The target is a DUF5753 domain-containing protein from Actinomycetes.

Target sequence: MTTQPVHDGGALIPRPEKTFPALRAALAQVAPSRLAEMTTERDTVFTMATQSNSFGPIAMFQLKWATVIEIERFPDVARRLRAAEYAAQTLDHEDPAWRAAMDDIRQIMDGARAQVAGG

Starting nanobody (numbered sequentially, not by an antibody scheme): EVQLVESGGGVVQPGRSLRLSCAASGFSMYFAPMHWVRQAPGKGLEWIGWIFGVGVTRYNPSLKSLVTISRDDSTNTLYLQMNSLRAEDTAIYYCARSETGFGIGDIDYWGKGTLVTVSS

In silico complex, binder last:
Amino acid sequence: MTTQPVHDGGALIPRPEKTFPALRAALAQVAPSRLAEMTTERDTVFTMATQSNSFGPIAMFQLKWATVIEIERFPDVARRLRAAEYAAQTLDHEDPAWRAAMDDIRQIMDGARAQVAGG
Amino acid sequence: EVQLVESGGGVVQPGRSLRLSCAASGFSMYFAPMHWVRQAPGKGLEWIGWIFGVGVTRYNPSLKSLVTISRDDSTNTLYLQMNSLRAEDTAIYYCARSETGFGIGDIDYWGKGTLVTVSS
């Protein structure tokens, strides 16, 4: 507990650093079913970064998975996101509840991205 | 800088299928609604659909049974699968991004387009 950030009330784990080992360890704790997906994507983005001589693909990978973990480390937020995703996939697009679900997804994703951006 | 580059167009026989690709750079597709839009010769723009977030999609109802939009986050590439092509599907196909909304009026970047010609 030597790297305590600002208060993380309700979080299952602290926000990880964006290094691959830290992201993988965090994902294993909050969403282990997605580890294979992350590993496969990591291999692809390393290949792309090497071929393009650019860290851009790695930065995009880090931001995506840090955002996923930021959501999953708060159980209430994760449940809200899954409920909104279910509604977005099952409701008629003319239903006002469908639009509310899409707004929820966007708010949750944008909020989580904002918390992890800059590192 | 943001770039969108479509590929996979060409001449294809009626009844066949075709998959278009759109490679993006300068931003991550994971965080932005991505659209396919087409324009047939002498016609206006026709919105096909968008994909956003964890893979939520929406389609033009008149095209819903004929198209599928997908995305590969690791290659930052958007795809359009089109099935049972007909002559009226001849068009320039554009990929596009709408950073601030979900409507065609919210599109802030367009690709150069790729031509699909459905001809026997």

All structures here, and all gains and losses in binding, are computed rather than measured.

Round 1 puts glycine in place of the binder's Tyr30, glutamate in place of Phe31 and leucine in place of Phe102. Carrying these, the binder is predicted to be greatly impaired in binding relative to the start, which remains the current lead. In CDR1, Tyr30 lies against the target's Lys64 and Met109, and Phe31 against its Leu63, Lys64, Thr67 and Arg113. In CDR3, Phe102 meets the target's Met102 and Arg106. The variant cannot be placed reliably. Losing three rings probably costs a lot of packing, but the blame can't be divided.

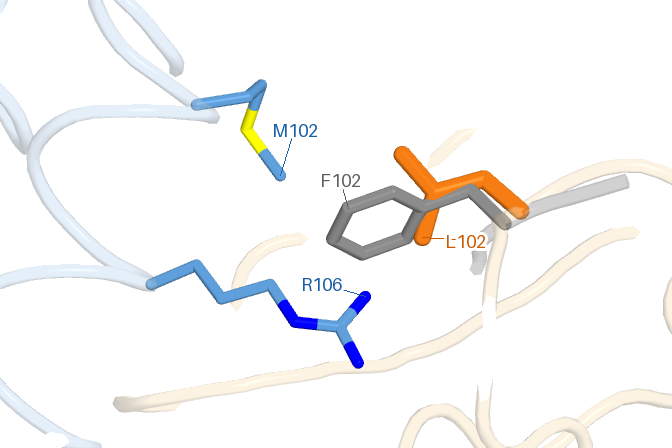
Leucine in place of Phe102, overlaid on the earlier pose near target Met102 and Arg106, with the old side chain gray, the new one orange and target residues blue. In every panel, a dashed line is a polar contact in that particular model; a bond that most other predictions lack is treated as absent in the text.

If the binder is given tyrosine in place of Phe31, leucine in place of Phe52 and histidine in place of Arg58, as in round 2, it is expected to bind far worse. Besides the Phe31 site, this alters CDR2, where Phe52 rests on the target's Arg106 and Arg58 on its His93 and Trp98. No dependable model emerges to show which contacts survive.

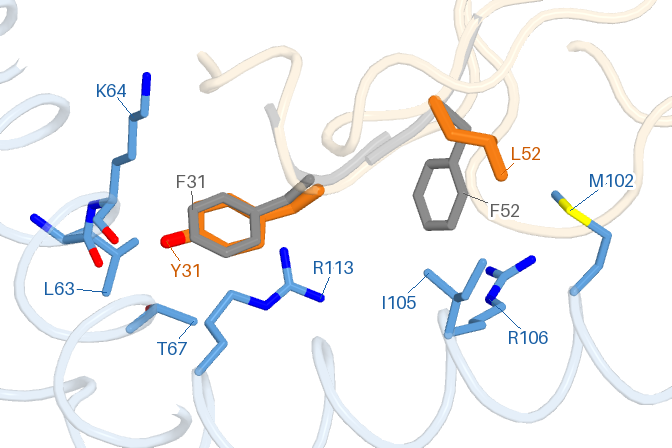
Tyrosine in place of Phe31 and leucine in place of Phe52, on the earlier pose by target Leu63, Lys64, Thr67 and Arg106.

Round 3 has glycine in place of Ser28, serine in place of Phe31 and leucine in place of Phe102, and the variant's predicted grip loosens drastically. Ser28 normally touches the target's Met60, so all three substitutions trim side chains that make contact. Less buried surface is a reasonable explanation, though the new arrangement is uncertain.

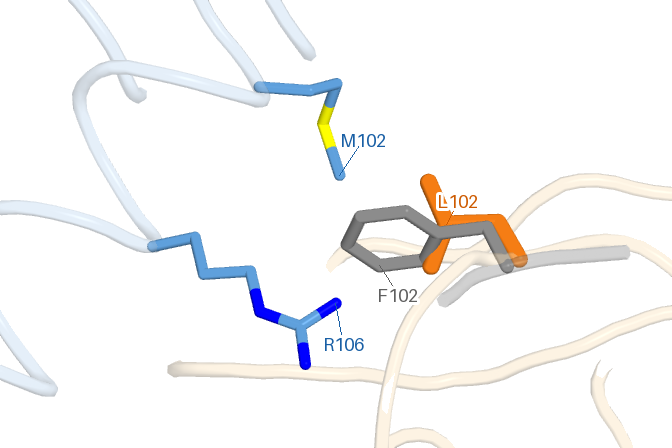
Leucine in place of Phe102, laid onto the earlier pose beside target Met102 and Arg106.

Applied to the current lead in round 4, isoleucine in place of Phe27 is computed to disfavor binding. This CDR1 residue only grazes the target's Met60, and the variant has no trustworthy pose, so contacts don't explain the loss. The ring may help support the loop itself.

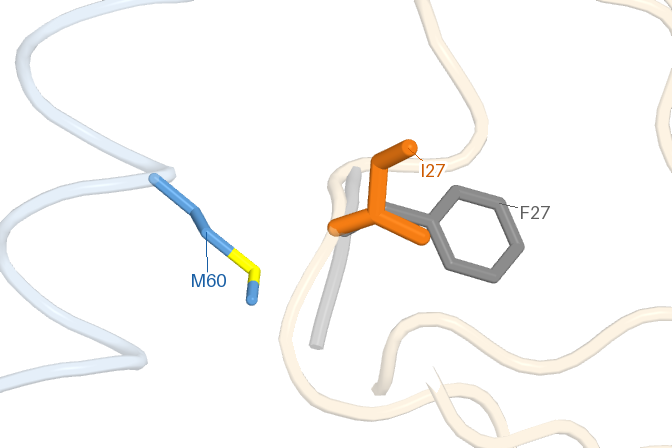
Isoleucine in place of Phe27, with target Met60.

In round 5, what glutamine in place of Phe31 does to predicted binding is weaken it severely. The ring's neighbors on the target, Leu63, Lys64, Thr67 and Arg113, offer plenty of nonpolar surface, since lysine and arginine have hydrocarbon stems beneath their charged tips. A flexible, polar amide presumably covers that surface poorly, although glutamine's own contacts can't be assigned.

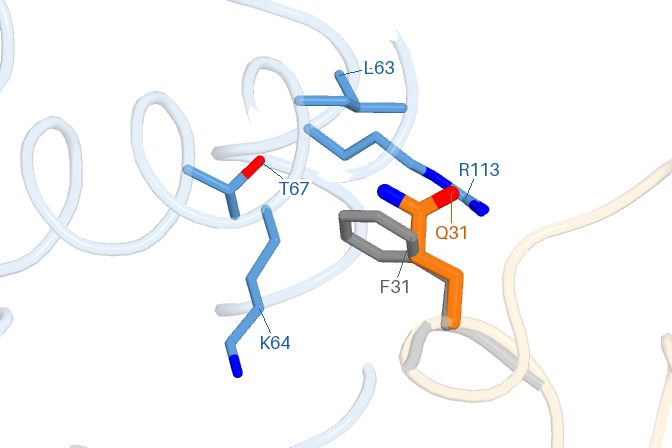
Glutamine in place of Phe31, on the earlier pose among target Leu63, Lys64, Thr67 and Arg113.

Carrying serine in place of Arg58, tryptophan in place of Glu99 and tyrosine in place of Gly101, the round 6 binder is modelled as much weaker than the current lead. Serine is probably too short to reach the target's His93 and Trp98 as Arg58 does. In CDR3, the Glu99 backbone hydrogen-bonds to the target's Arg106 and Gly101 brushes it, so two large rings could crowd that spot. Without a reliable pose, both ideas are conjecture.

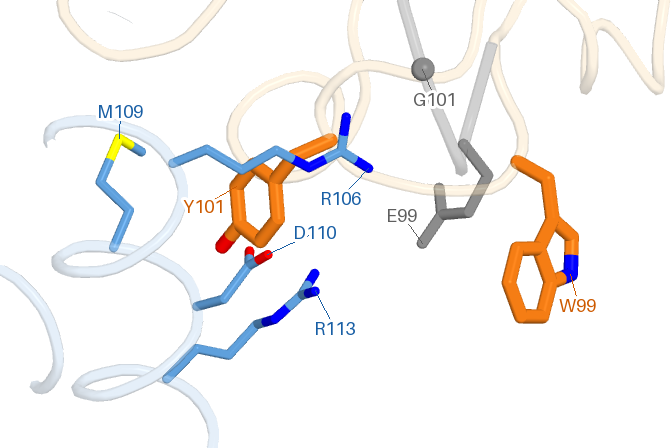
Tyrosine in place of Gly101 and tryptophan in place of Glu99, on the earlier pose near target Arg106, Met109, Asp110 and Arg113.

Given threonine in place of Phe31 in round 7, the binder is predicted to bind far worse. Its position on the target becomes uncertain. Threonine is short and branches next to the backbone, so it probably cannot span the target surface from Leu63 to Arg113 as the ring does.

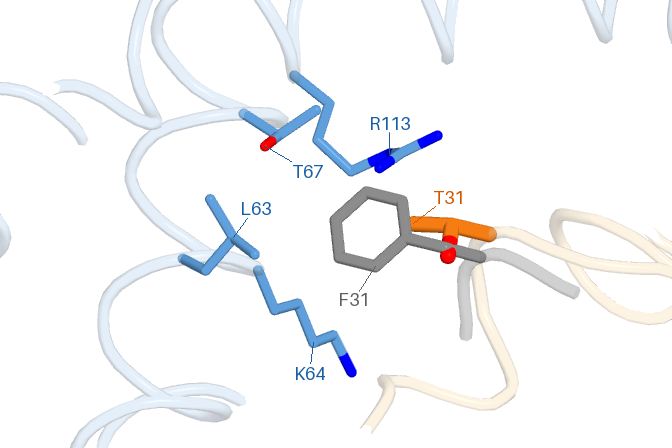
Threonine in place of Phe31, with target Leu63, Lys64, Thr67 and Arg113.

Round 8 combines methionine in place of Trp50, glutamine in place of Phe52 and tyrosine in place of Gly101, and the modelled grip loosens sharply. In the current lead, Trp50 sits against the target's Trp98 and Met102, and Phe52 against its Arg106. Trading these rigid CDR2 rings for flexible chains may undo that packing, but the tyrosine could also contribute, and there is no credible complex to inspect.

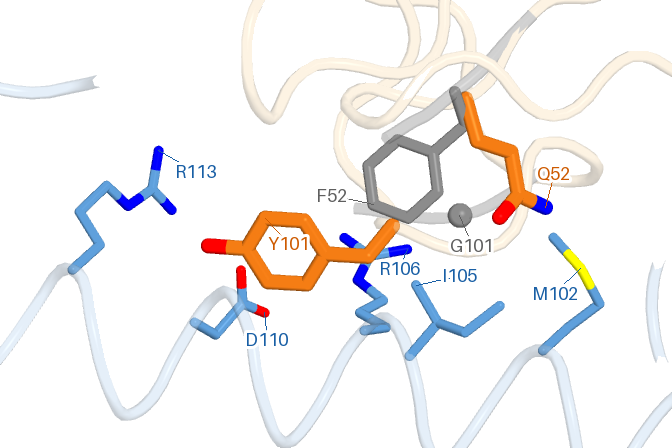
Glutamine in place of Phe52 and tyrosine in place of Gly101, on the earlier pose near target Met102, Ile105, Arg106 and Asp110.

Applied alone in round 9, tyrosine in place of Phe31 strongly disfavors predicted binding. Just one hydroxyl is added, yet the binder no longer settles into a clear pose. I infer that being aromatic isn't enough here: the site may lack room for the hydroxyl, or bury it without a partner.

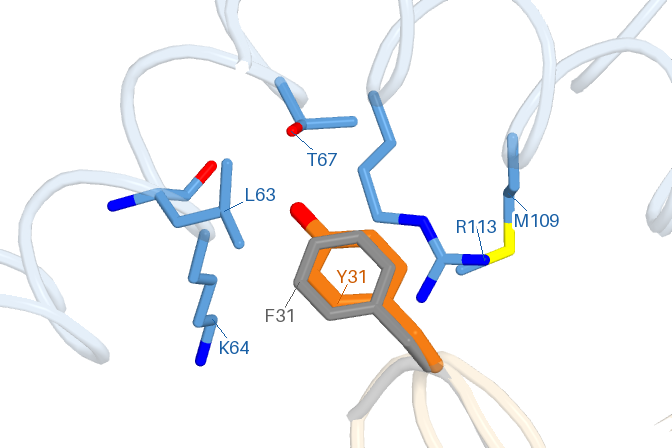
Tyrosine in place of Phe31, on the earlier pose among target Leu63, Lys64, Thr67, Met109 and Arg113.

Round 10 uses leucine in place of Phe31 and tyrosine in place of both Glu99 and Phe102. What these do to computed binding is weaken it greatly. Leucine keeps position 31 hydrophobic but lacks a flat face, while the tyrosines change two residues that contact the target's Arg106. The variant's geometry is unresolved, and leucine's share of the loss is unknown.

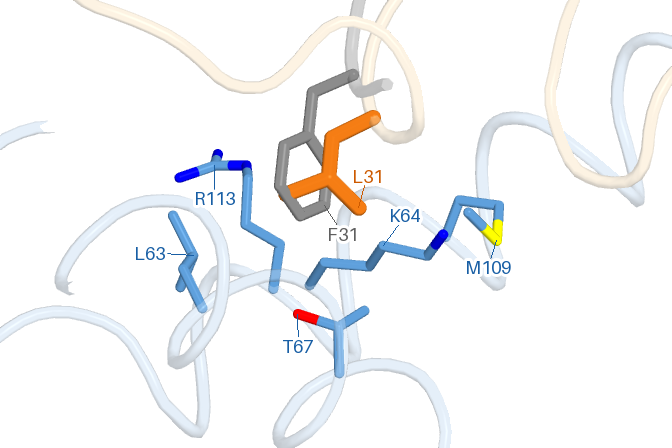
Leucine in place of Phe31, with target Leu63, Lys64, Thr67, Met109 and Arg113.

Carrying serine in place of Val54, the round 11 binder is greatly improved in predicted binding over the current lead. Valine presses a nonpolar CDR2 side chain against the target's Glu85, whereas serine hydrogen-bonds to it, and a carboxylate is plausibly better served by a hydroxyl than by methyl groups. Nearby, the binder's Val56 leaves the target's Met102 for its Glu85 and Gln89, and Arg58 gains a hydrogen bond to the backbone of target Leu91. This variant becomes the current lead.

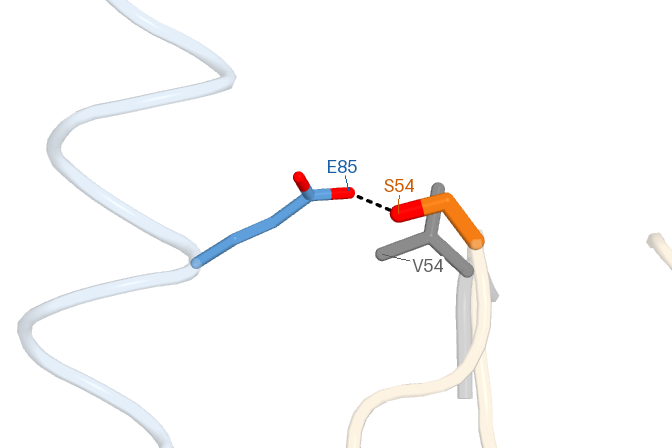
Serine in place of Val54, with target Glu85.

If that lead is given aspartate in place of Phe31 in round 12, it is expected to bind far worse. The target's Lys64 and Arg113 might look like salt-bridge partners, but no convincing pose results. This fits a site that wants nonpolar coverage more than an opposite charge.

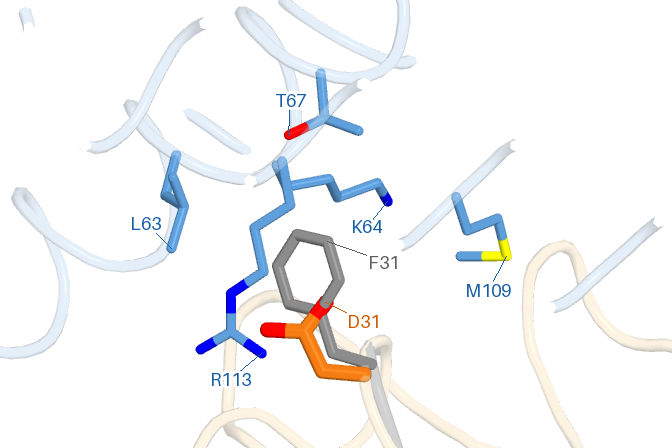
Aspartate in place of Phe31, on the earlier pose among target Leu63, Lys64, Thr67, Met109 and Arg113.

With leucine in place of Glu99 in round 13, the predicted grip loosens. Glu99 only skims the target's Arg106 in the current lead, while Leu99 hydrogen-bonds to it through the backbone, so the contacts don't account for the decline. Removing a negative charge near an arginine-rich stretch of the target is one possible cause.

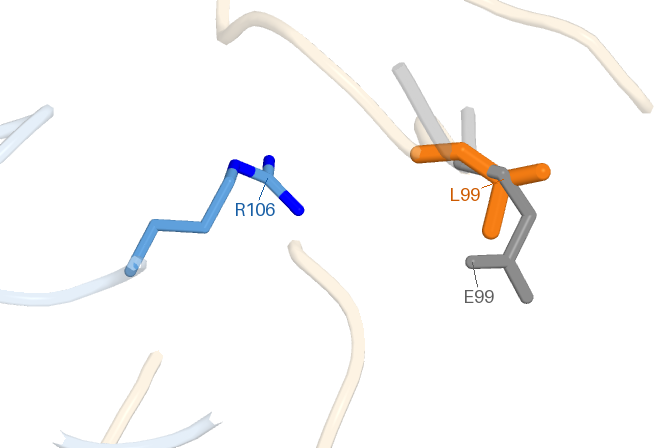
Leucine in place of Glu99, with target Arg106.

Applied to the current lead in round 14, leucine in place of Gly53 heavily disfavors modelled binding. Glycine hardly reaches the target's Met109, whereas leucine nestles against both Ile105 and Met109, and the binder's Arg58 picks up target Trp98. The added contacts don't explain the drop. Perhaps CDR2 needs a backbone shape that glycine adopts more easily.

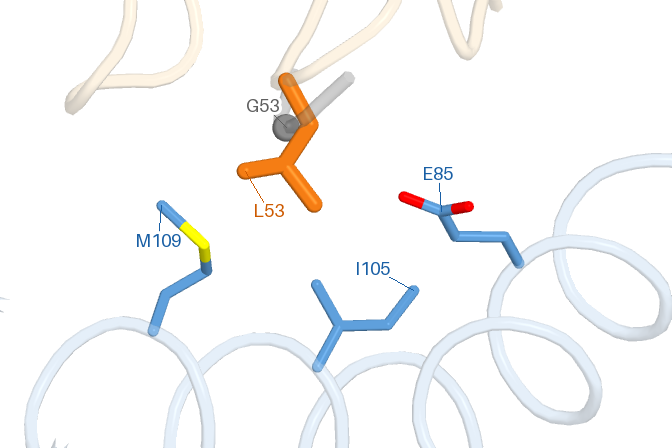
Leucine in place of Gly53, with target Glu85, Ile105 and Met109.

In round 15, what methionine in place of Gly101 does to predicted binding is strengthen it. Glycine makes only glancing contact with the target's Arg106, while methionine lies against target Met102, a sensible hydrophobic pairing. The binder's Phe102 gives up that same partner. Elsewhere, the binder's Trp47 and Trp50 gain contacts with target His93 and Ala88 respectively, and the Ser54 backbone hydrogen-bonds to target Glu85, so the benefit may come from a wider adjustment. The current lead now holds Ser54 and Met101.

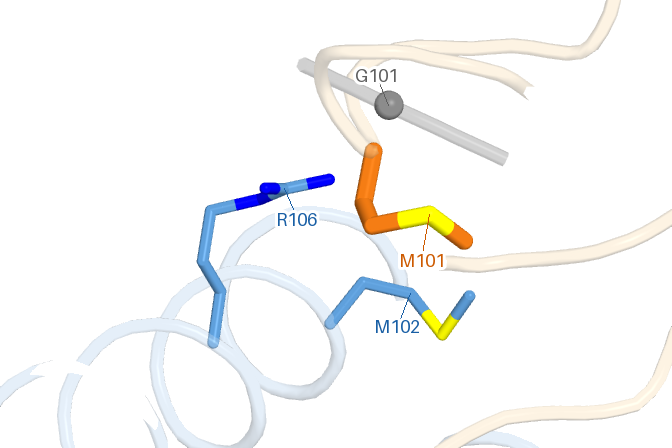
Methionine in place of Gly101, with the old binder laid onto the new pose near target Met102 and Arg106.

Round 16 brings leucine in place of Phe52 and glycine in place of both Met101 and Phe102. Carrying these, the binder is computed to improve on the current lead. Beforehand, Phe52 covers the target's Met102, Ile105 and Arg106, Met101 meets its Met102, and Phe102 its Arg99. Afterward, Leu52 just brushes target Glu85, Met102 and Ile105, and the glycines make only light contact around target Trp98 and Met102.

The gains lie elsewhere. The binder's Tyr30 adds target Thr67 and Val68, and Trp50 exchanges target Trp98 and Met102 for Gln89, although Ser28 loses target Met60. Less bulk may let the binder seat differently, but no single substitution can take the credit. This becomes the current lead, keeping Ser54 and returning position 101 to glycine.

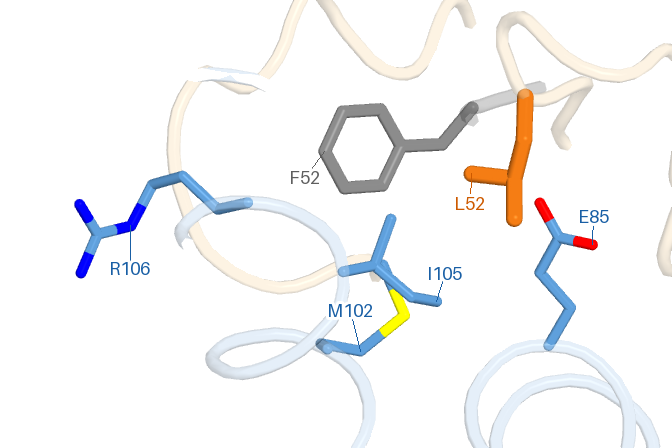
Leucine in place of Phe52, with target Glu85, Met102, Ile105 and Arg106.

Round 17 has tyrosine in place of Val56, leucine in place of Arg58 and tyrosine in place of Gly101, and the computed grip loosens dramatically. In the current lead, Val56 fits against the target's Glu85 and Gln89, Arg58 hydrogen-bonds to the backbone of its Ala88, Gln89 and Leu91, and Gly101 lies close to its Trp98. A leucine side chain cannot make those bonds, and the tyrosines may be too bulky, but the variant's placement is too doubtful to tell.

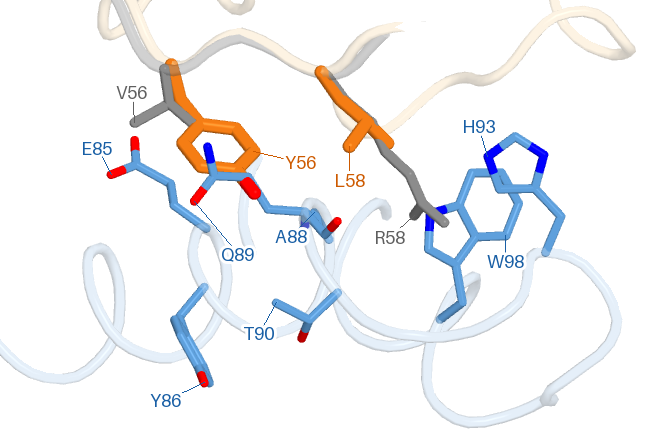
Leucine in place of Arg58 and tyrosine in place of Val56, on the earlier pose near target Glu85, Ala88, Gln89 and His93.

Applied to the current lead in round 18, glutamine in place of Phe31 is predicted to disfavor binding by a wide margin. The ring now contacts the target's Leu63, Thr67 and Arg113, and glutamine again leaves the complex poorly defined. The changes in CDR2 and CDR3 apparently haven't eased the dependence on this ring.

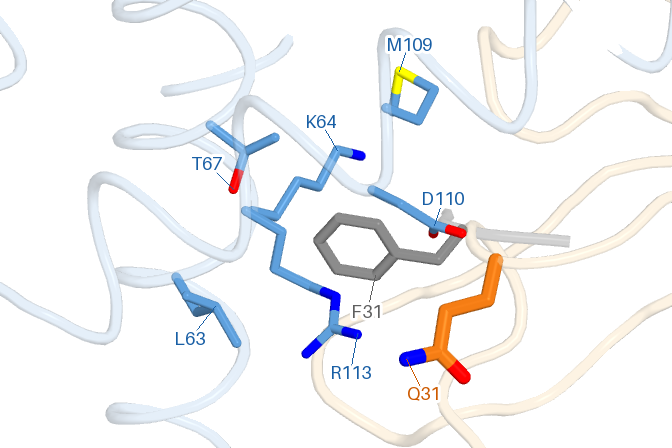
Glutamine in place of Phe31, with target Leu63, Lys64, Thr67, Met109, Asp110 and Arg113.

In round 19, the effect of tyrosine in place of Arg58 is to weaken modelled binding. Tyrosine leans on the target's Gln89 and His93, but the hydrogen bonds to the target backbone disappear, and the binder's Trp50 loses its contact with Gln89. A target helix ends here, and arginine probably suits its exposed carbonyls better than a ring does.

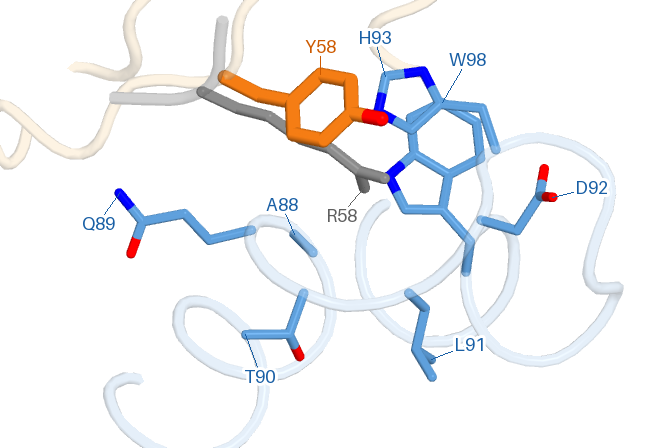
Tyrosine in place of Arg58, with target Ala88, Gln89, Leu91 and His93.

The best design overall comes from round 16 and is predicted to bind far better than the start. It has leucine in place of Phe52, serine in place of Val54 and glycine in place of Phe102.

Its sequence: EVQLVESGGGVVQPGRSLRLSCAASGFSMYFAPMHWVRQAPGKGLEWIGWILGSGVTRYNPSLKSLVTISRDDSTNTLYLQMNSLRAEDTAIYYCARSETGGGIGDIDYWGKGTLVTVSS

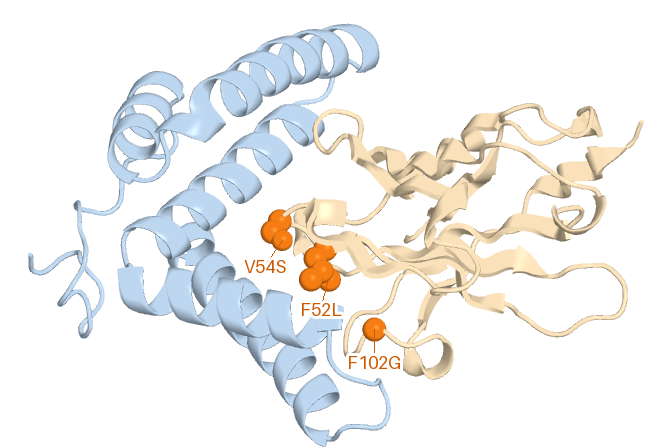
The whole final complex, with the target pale blue, the binder pale orange and side chains that differ from the start as orange spheres.

Against this target, the predictions favor phenylalanine at binder position 31, facing target Leu63, Thr67 and Arg113, with Tyr30 alongside on target Lys64, Thr67, Val68 and Met109. In CDR2, they favor a small hydrogen-bond donor at 54 for target Glu85, and arginine at 58 for the backbone of target Ala88, Gln89 and Leu91. The binder's Trp50 and Val56 pack around that same helix end.

Other modelled contacts are never tested by substitution. In the binder's framework, Asp73 forms a salt bridge with target Lys64 despite lying near target Glu41, residues 74 to 76 meet target Glu41, Thr44, Met48 and Met60, and Trp47 meets target His93. In CDR3, Thr100 rests on target Arg106 and Asp106 pairs with target Arg99.

The predictions also favor Leu52, Gly101 and Gly102 as a set. They argue against polar or charged replacements for Phe31, even tyrosine, and against isoleucine at 27, leucine at 53 or 99, and trading the hydrogen bonds of Arg58 for aromatic packing.